The target is the addiction module toxin RelE, from the Patescibacteria group.

Target sequence: MYRVQFTESASKDLKKLDRRYLKAVNKALDKLADFPTVGKPLKGELQGFWKLRFSRYRIIYQIIERKLLIIVFEVRHRKDVYR

Starting nanobody, numbered sequentially along the chain: QVQLQESGGGLVQAGGSLRLSCAASGNTDNINGMGWYRQAPGKERELVASIILGVIVNYADSVKGRFTISRDNAKNTVYLQMNSLKPEDTAVYYCAARSNGSVVDYRPTPDDYNYWGQGTQVTVSS

Predicted structure:
């Protein structure tokens, strides 16, 4: 339904992805293409962006509804810095 | 400039297997996606399988479970293992590659590919 595109930064993140998560990342991207709002909207200075978690990773993305387009900006290890 | 060389095509009986190879040479540093397409007589060229950024794999519904795409990163070579072949799989199989842009499509269309091989014939007899 939606086209999914990767920025240069997201492309670099994907090239570094641990091979053990290949199926998980493909599954997450398919889900995102079918259901863009499956993630959670971000707030504050990241308002307009969304996140979707899969395994130990997260995807940071934008939804451009008028173009039926998702732009993925980041695919990185989730870090829990809150204690 | 990138050159793509397919190999591994041929004649095989239904139920058989073939393994196609596509070696990329030339200025390959910018390649961020490779795939296999096929064209049967009287039909449009269609996706068989693609691998994008070394991690994103797509298959046509008609080949899922029977075909496997893989890539040897060190050799800039992509493979297509074709099992349980059917007469409907008869076509010229083309290797395609795309170079870097500022944006990479998750599921690129044929127009998104910059380089094409000459094609290799696969013929599956009943």
């Amino acid at each position: 339904m939606y086209r999914v595109q990767f920025t240069e930064s997201a492309s670099k993140d994907l090239k570094k992805l641990d091979r053990r998560y290949l199926k998980a990342v493909n599954k997450a991207l398919d889900k995102l293409a079918d259901f863009p709002t499956v993630g959670k909207p971000l707030k504050g200075e990241l308002q307009g962006f969304w996140k979707l978690r899969f395994s130990r990773y997260r995807i940071i993305y934008q939804i451009i509804e008028r173009k039926l387009l998702i732009i993925v900006f980041e695919v990185r290890h989730r870090k829990d810095v809150y204690r | 400039q990138v050159q793509l060389q397919e190999s591994g095509g041929g004649l095989v009986q239904a139920g058989g297997s073939l393994r196609l190879s596509c070696a990329a040479s030339g200025n390959t540093d910018n390649i961020n996606g490779m795939g296999w397409y096929r064209q049967a007589p009287g039909k449009e060229r269609e996706l068989v399988a693609s691998i994008i950024l070394g991690v994103i794999v797509n298959y046509a519904d008609s080949v899922k479970g029977r075909f496997t795409i893989s890539r040897d990163n060190a050799k800039n070579t992509v493979y297509l293992q074709m099992n349980s072949l059917k007469p409907e799989d008869t076509a010229v199989y083309y290797c395609a590659a795309r170079s870097n842009g500022s944006v990479v499509d998750y599921r690129p269309t044929p127009d998104d590919y910059n380089y094409w091989g000459q094609g290799t014939q696969v013929t599956v007899s009943s």

All structures and binding effects described here are computed, and none has been measured.

## Mutant 1: T109R

The binder's T109, in CDR3, makes no lasting contact with the target. Is the predicted effect of T109R on affinity enhancing, neutral or detrimental?

Result: Enhancing, and this becomes the best design so far. The arginine lies near the target's R3. Like charges normally repel, so the contacts do not explain the gain.

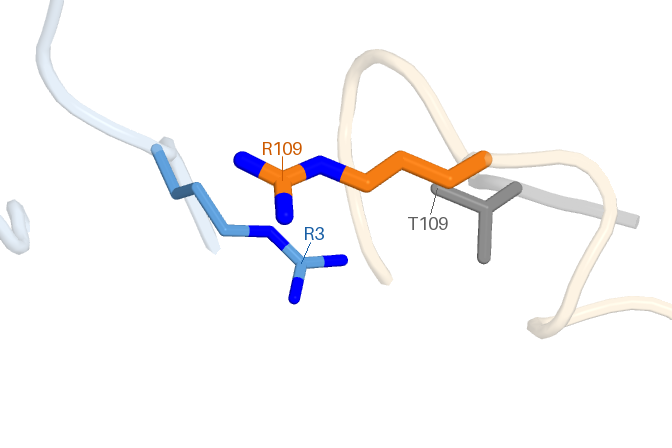
T109R beside the target's R3, with the old side chain gray, the new one orange and target residues blue. These views use one predicted model apiece and draw its polar contacts as dashes; the text goes by what most predictions agree on, which may be fewer bonds.

## Mutant 2: D105L and Y106S

In CDR3, D105 forms a salt bridge with the target's R3 and a hydrogen bond to Q5. Y106 pairs backbones with the target's V4, rests against V4, F6, L29 and D30, and hydrogen-bonds to D30 and the backbone of N26. Would you expect D105L with Y106S to loosen the binder's hold?

Result: Yes, the modelled hold loosens, and both edits are dropped. Leucine touches R3 and Q5 without polar bonds, while serine reaches only V4 and F6. Losing the tyrosine's reach may matter, but the two effects cannot be separated.

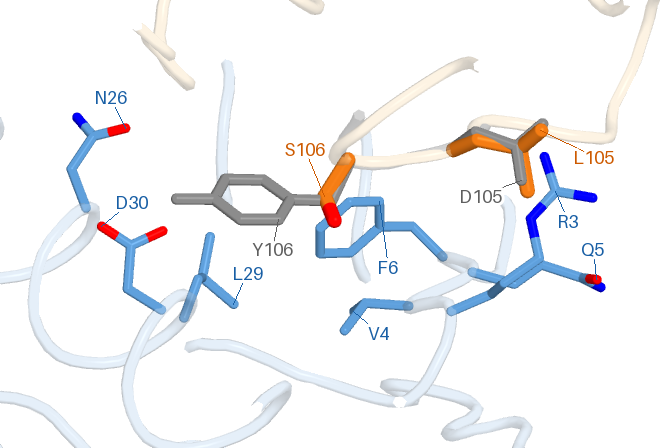
D105L and Y106S with the target's R3, V4, Q5, F6, N26, L29 and D30.

## Mutant 3: L53Q and D112Y

L53, in CDR2, nestles against the target's F6, S11, L14 and K15, while D112, in CDR3, forms a salt bridge with R3. Could you tell me whether L53Q with D112Y improves affinity?

Result: No, predicted affinity drops sharply, and neither edit is kept. No reliable binding arrangement emerges. A polar amide on a largely greasy patch or the removal of a charge pair could be responsible.

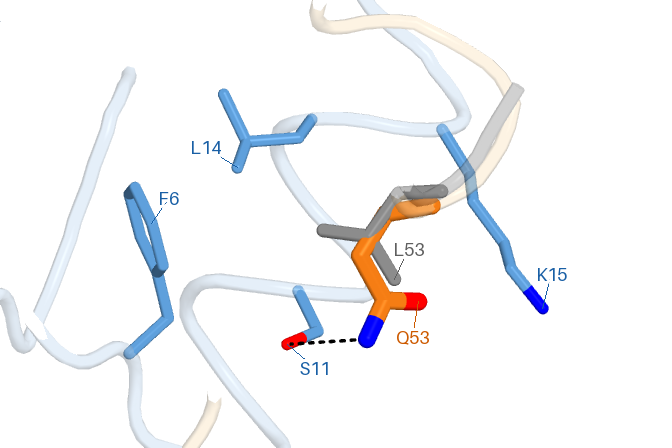
L53Q with the target's F6, S11, L14 and K15.

## Mutant 4: Y106P

The binder's Y106 bonds to the backbone of the target's V4, and its side chain reaches across to N26, L29 and D30. How would you classify Y106P: enhancing, neutral or detrimental?

Result: Strongly detrimental in the prediction, which cannot place the binder with confidence. Proline lacks both the phenol ring and a backbone NH, so it probably disrupts side-chain contacts and strand pairing together. Tyrosine stays.

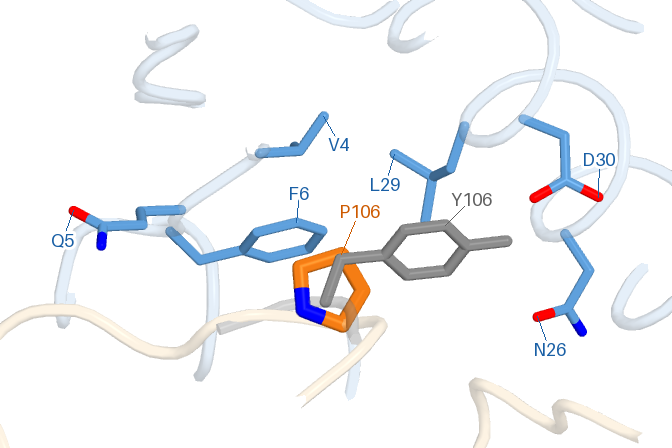
Y106P with the target's V4, Q5, F6, N26, L29 and D30.

## Mutant 5: V57N and Y106I

V57, in CDR2, only grazes the target's N26, whereas Y106 covers V4, F6, L29 and D30. Would you expect V57N with Y106I to weaken the grip?

Result: Yes, the computed grip weakens, and the pair is discarded. Asparagine still just grazes N26. Isoleucine keeps the backbone bond and the hydrophobic contacts but loses N26 and D30, a plausible cause, though it is not tested alone.

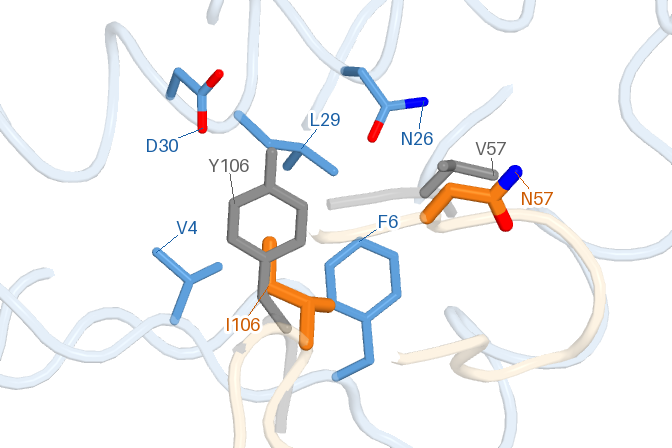
V57N and Y106I with the target's V4, F6, N26, L29 and D30.

## Mutant 6: Y106D

The ring of Y106 lies against the target's hydrophobic V4, F6 and L29, next to D30. Does Y106D improve affinity?

Result: No, predicted affinity falls steeply, and the edit is rejected. Aspartate holds on to V4 and F6 only, and the binder's D112 loses its salt bridge with the target's R3. A short, negative side chain probably suits neither the greasy surface nor the nearby D30.

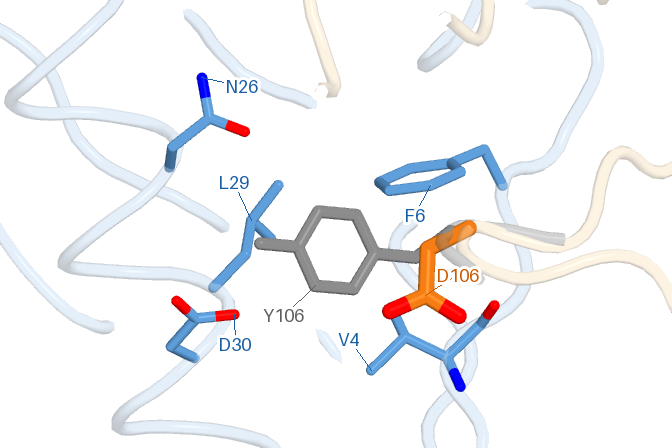
Y106D with the target's V4, F6, N26, L29 and D30.

## Mutant 7: I56G

I56, in CDR2, lightly brushes the target's L14, N26 and L29. Is I56G enhancing, neutral or detrimental?

Result: Strongly detrimental to predicted affinity, so isoleucine stays. Glycine retains only a faint contact with N26. Even a lightly touching side chain may shield hydrophobic surface, and glycine may also make the loop floppier.

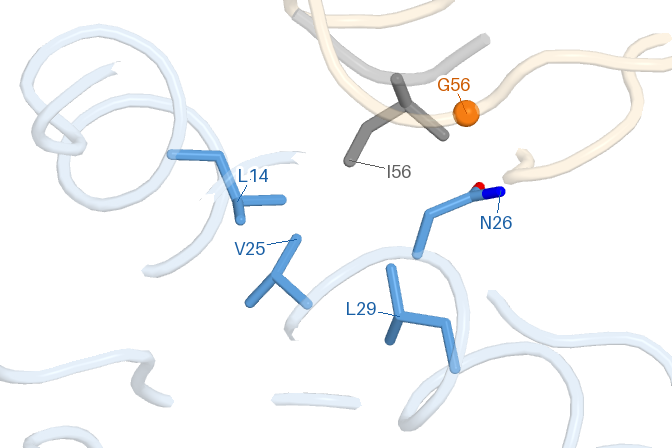
I56G with the target's L14, V25, N26 and L29.

## Mutant 8: I56F and R109H

The binder's I56 sits at the edge of the target's L14, N26 and L29, and its R109 lies near R3. Would you expect I56F with R109H to loosen the hold?

Result: Yes, the modelled hold loosens, and neither edit is retained. Phenylalanine meets the target's F6, L14, L22, V25, N26 and L29, while histidine hardly reaches R3. More contacts do not guarantee a better design, although the loss of arginine could be masking a useful ring.

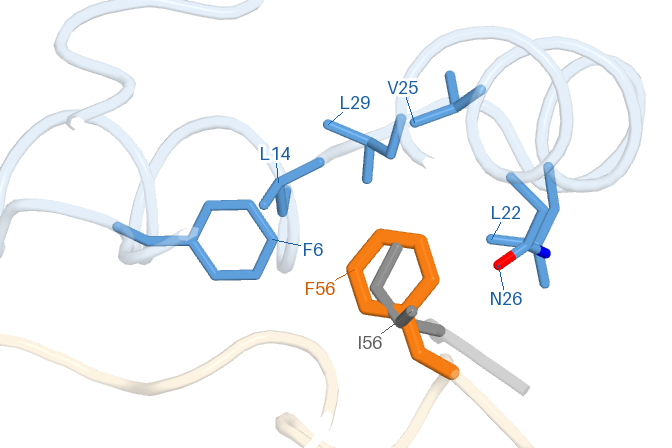
I56F with the target's F6, L14, L22, V25, N26 and L29.

## Mutant 9: I56W and R109Y

These edits replace the same binder residues, I56 by the target's L14 and L29, and R109 by its R3. Can you say whether I56W with R109Y improves affinity?

Result: No, predicted affinity drops greatly, with no dependable model of the complex, and the pair is dropped. Tryptophan may be too bulky here, but the edit at 109 could contribute too.

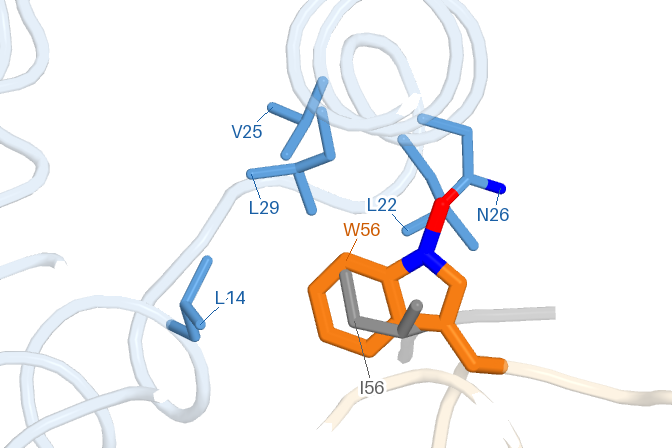
I56W with the target's L14, L22, V25, N26 and L29.

## Mutant 10: Y106F

Besides its ring contacts, the binder's Y106 hydrogen-bonds to the target's D30 and the backbone of N26. Would you class Y106F as enhancing, neutral or detrimental?

Result: Detrimental in the prediction, so tyrosine remains. Phenylalanine preserves the backbone pairing and the contacts with V4, F6, L29 and D30, but loses the bonds to N26 and D30. Since only the hydroxyl is removed, those bonds very likely contribute.

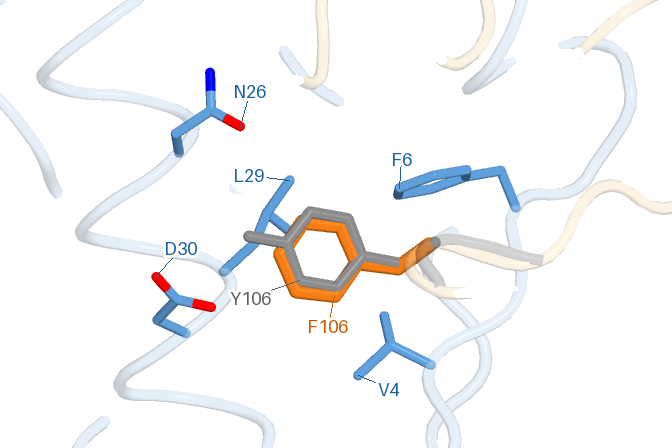
Y106F with the target's V4, F6, N26, L29 and D30.

## Mutant 11: R109K

The binder's R109 sits close to the target's similarly charged R3. Would you expect R109K to slacken the hold?

Result: Yes, the computed hold slackens, and arginine is kept. Lysine finds no stable partner on the target. Positive charge alone seems insufficient; arginine's flat guanidinium group, which can stack on another arginine, may be what counts.

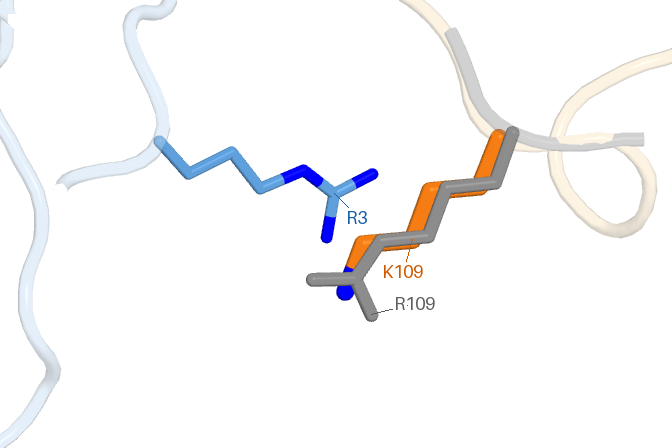
R109K beside the target's R3.

## Mutant 12: D105T

The binder's D105 makes a salt bridge with the target's R3 and a hydrogen bond to Q5. Could you tell me whether D105T improves affinity?

Result: Yes, predicted affinity improves, making this the best design so far. Threonine gives up both bonds and only skims R3, V4 and Q5, so the contacts do not account for the gain. Its preference for extended backbones may help the neighbouring residues pair with the target's strand.

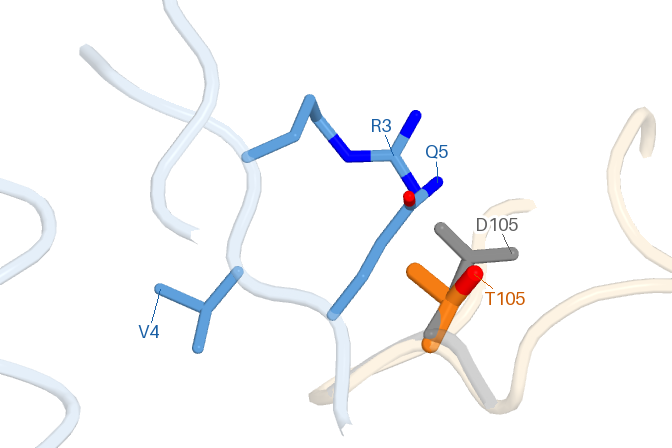
D105T with the target's R3, V4 and Q5.

## Mutant 13: I56N and V103Q

In the best design so far, I56 rests on the target's F6 and L14, and V103, in CDR3, on Q5. Is I56N with V103Q enhancing, neutral or detrimental?

Result: Strongly detrimental in the prediction, which yields no trustworthy complex, so both edits are dropped. Each swaps a branched hydrophobic side chain for a polar amide, and either could cost nonpolar contact.

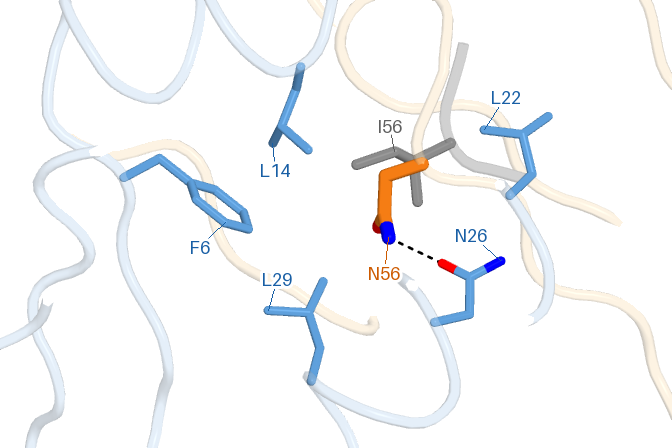
I56N with the target's F6, L14, L22, N26 and L29.

## Mutant 14: Y106W and R109A

The binder's Y106 spans the target's V4, F6, N26, L29 and D30, and R109 now leans against R3. Would you expect Y106W with R109A to loosen the hold?

Result: Yes, the modelled hold loosens greatly, and the pair is rejected. Tryptophan keeps the backbone pairing and ring contacts but lacks the bonds to N26 and D30, while alanine loses R3. Both losses may count, despite added contacts from CDR2.

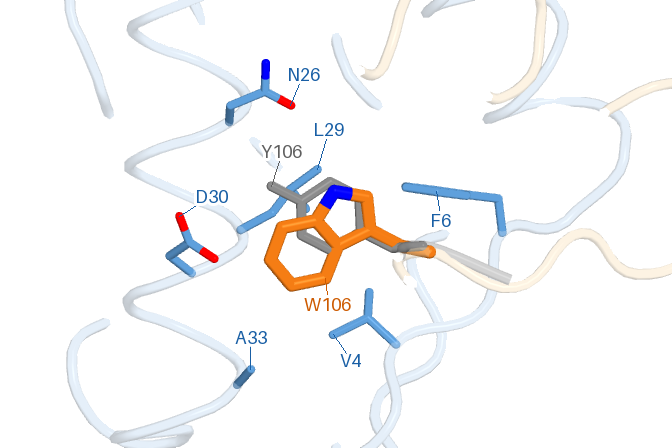
Y106W with the target's V4, F6, N26, L29, D30 and A33.

## Mutant 15: Y106V

The binder's Y106 links the target's strand, at V4 and F6, to its helix, at N26, L29 and D30. Does Y106V improve affinity?

Result: No, predicted affinity falls sharply and the binder's placement becomes uncertain, so tyrosine stays. Valine suits strands, but is probably too short to reach the helix and has no hydroxyl.

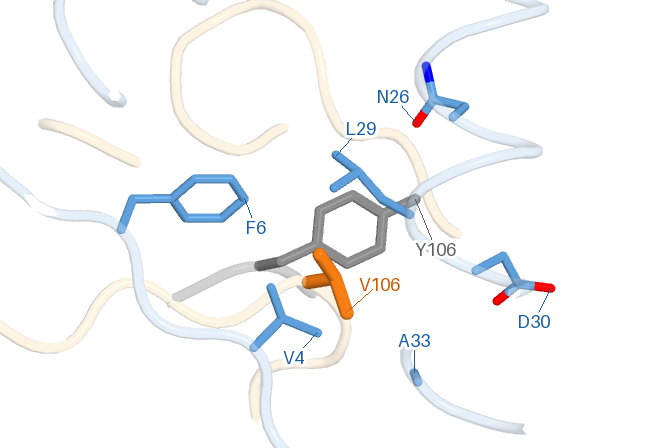
Y106V with the target's V4, F6, N26, L29, D30 and A33.

## Mutant 16: Y106V and P108Q

Near Y106 and its contacts with the target's strand and helix, the binder's P108 just brushes R3. Is Y106V with P108Q enhancing, neutral or detrimental?

Result: Strongly detrimental to predicted affinity, again without a reliable complex, and neither edit is kept. Y106V alone does similar damage, so all we learn about P108Q is that it offers no rescue.

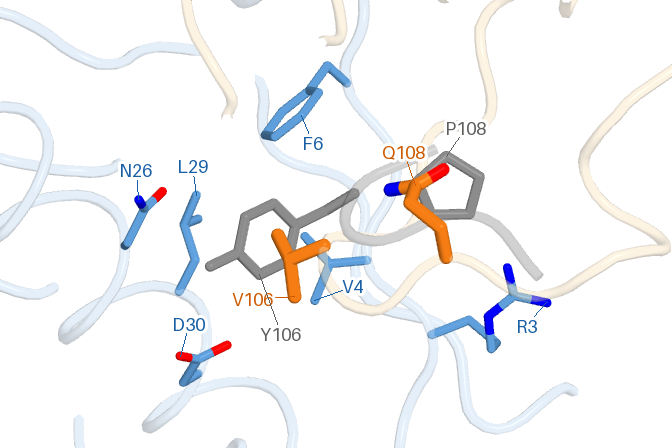
Y106V and P108Q, laid onto the earlier design's pose, with the target's R3, V4, F6, N26, L29 and D30.

## Mutant 17: V55L and V103I

V55, in CDR2, lightly touches the target's L14, K15 and L22, while V103 lies against Q5. Would you expect V55L with V103I to loosen the hold?

Result: No, the predicted hold tightens, and both edits are kept. Leucine settles against L22 and isoleucine stays on Q5, although the binder's I56 loses the target's F6. Slightly larger hydrophobic side chains may fit more snugly, but neither edit can be credited alone.

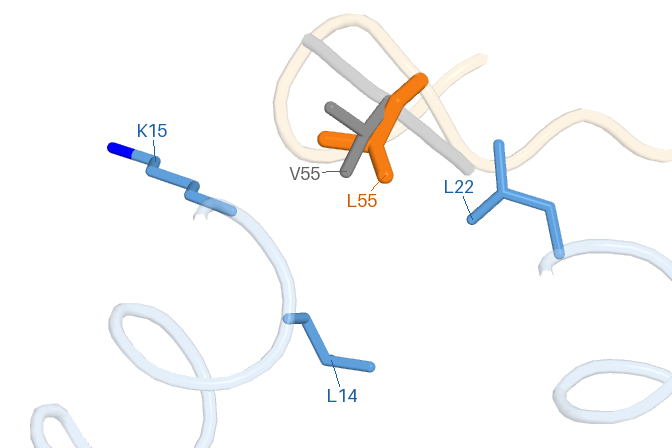
V55L with the target's L14, K15 and L22.

## What this target wants

The best design overall carries V55L, V103I, D105T and T109R, and is predicted to bind far better than the starting nanobody.

Final sequence: QVQLQESGGGLVQAGGSLRLSCAASGNTDNINGMGWYRQAPGKERELVASIILGLIVNYADSVKGRFTISRDNAKNTVYLQMNSLKPEDTAVYYCAARSNGSIVTYRPRPDDYNYWGQGTQVTVSS

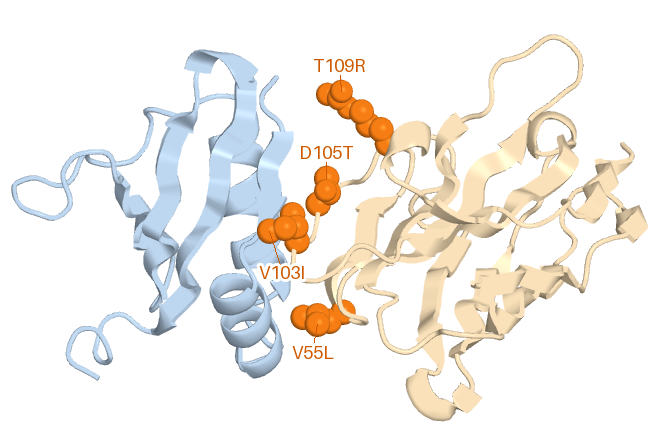
The final complex, with the target pale blue, the binder pale orange and the changed side chains as orange spheres.

The predictions favor a CDR3 that pairs with the target's strand, binder V104 to target F6 and binder Y106 to target V4. Above all they favor tyrosine at 106, with a ring for V4, F6 and L29 and a hydroxyl for N26 and D30. Every mutant replacing it fares worse.

Around that anchor, they favor threonine over aspartate at 105 and arginine at 109, despite the target's nearby R3. The best design also sets I103 against the target's Q5 and keeps two untested or unisolated salt bridges, binder R107 to target D30 and binder D112 to target R3.

In CDR2, the predictions favor medium-sized hydrophobic side chains: L53 for the target's S11, L14 and K15, L55 for L22, and I56 for L14. They argue against glycine at 56 and lysine at 109. Amides at 53, 56 or 103 and aromatics at 56 also look best avoided, though these appear only alongside other edits.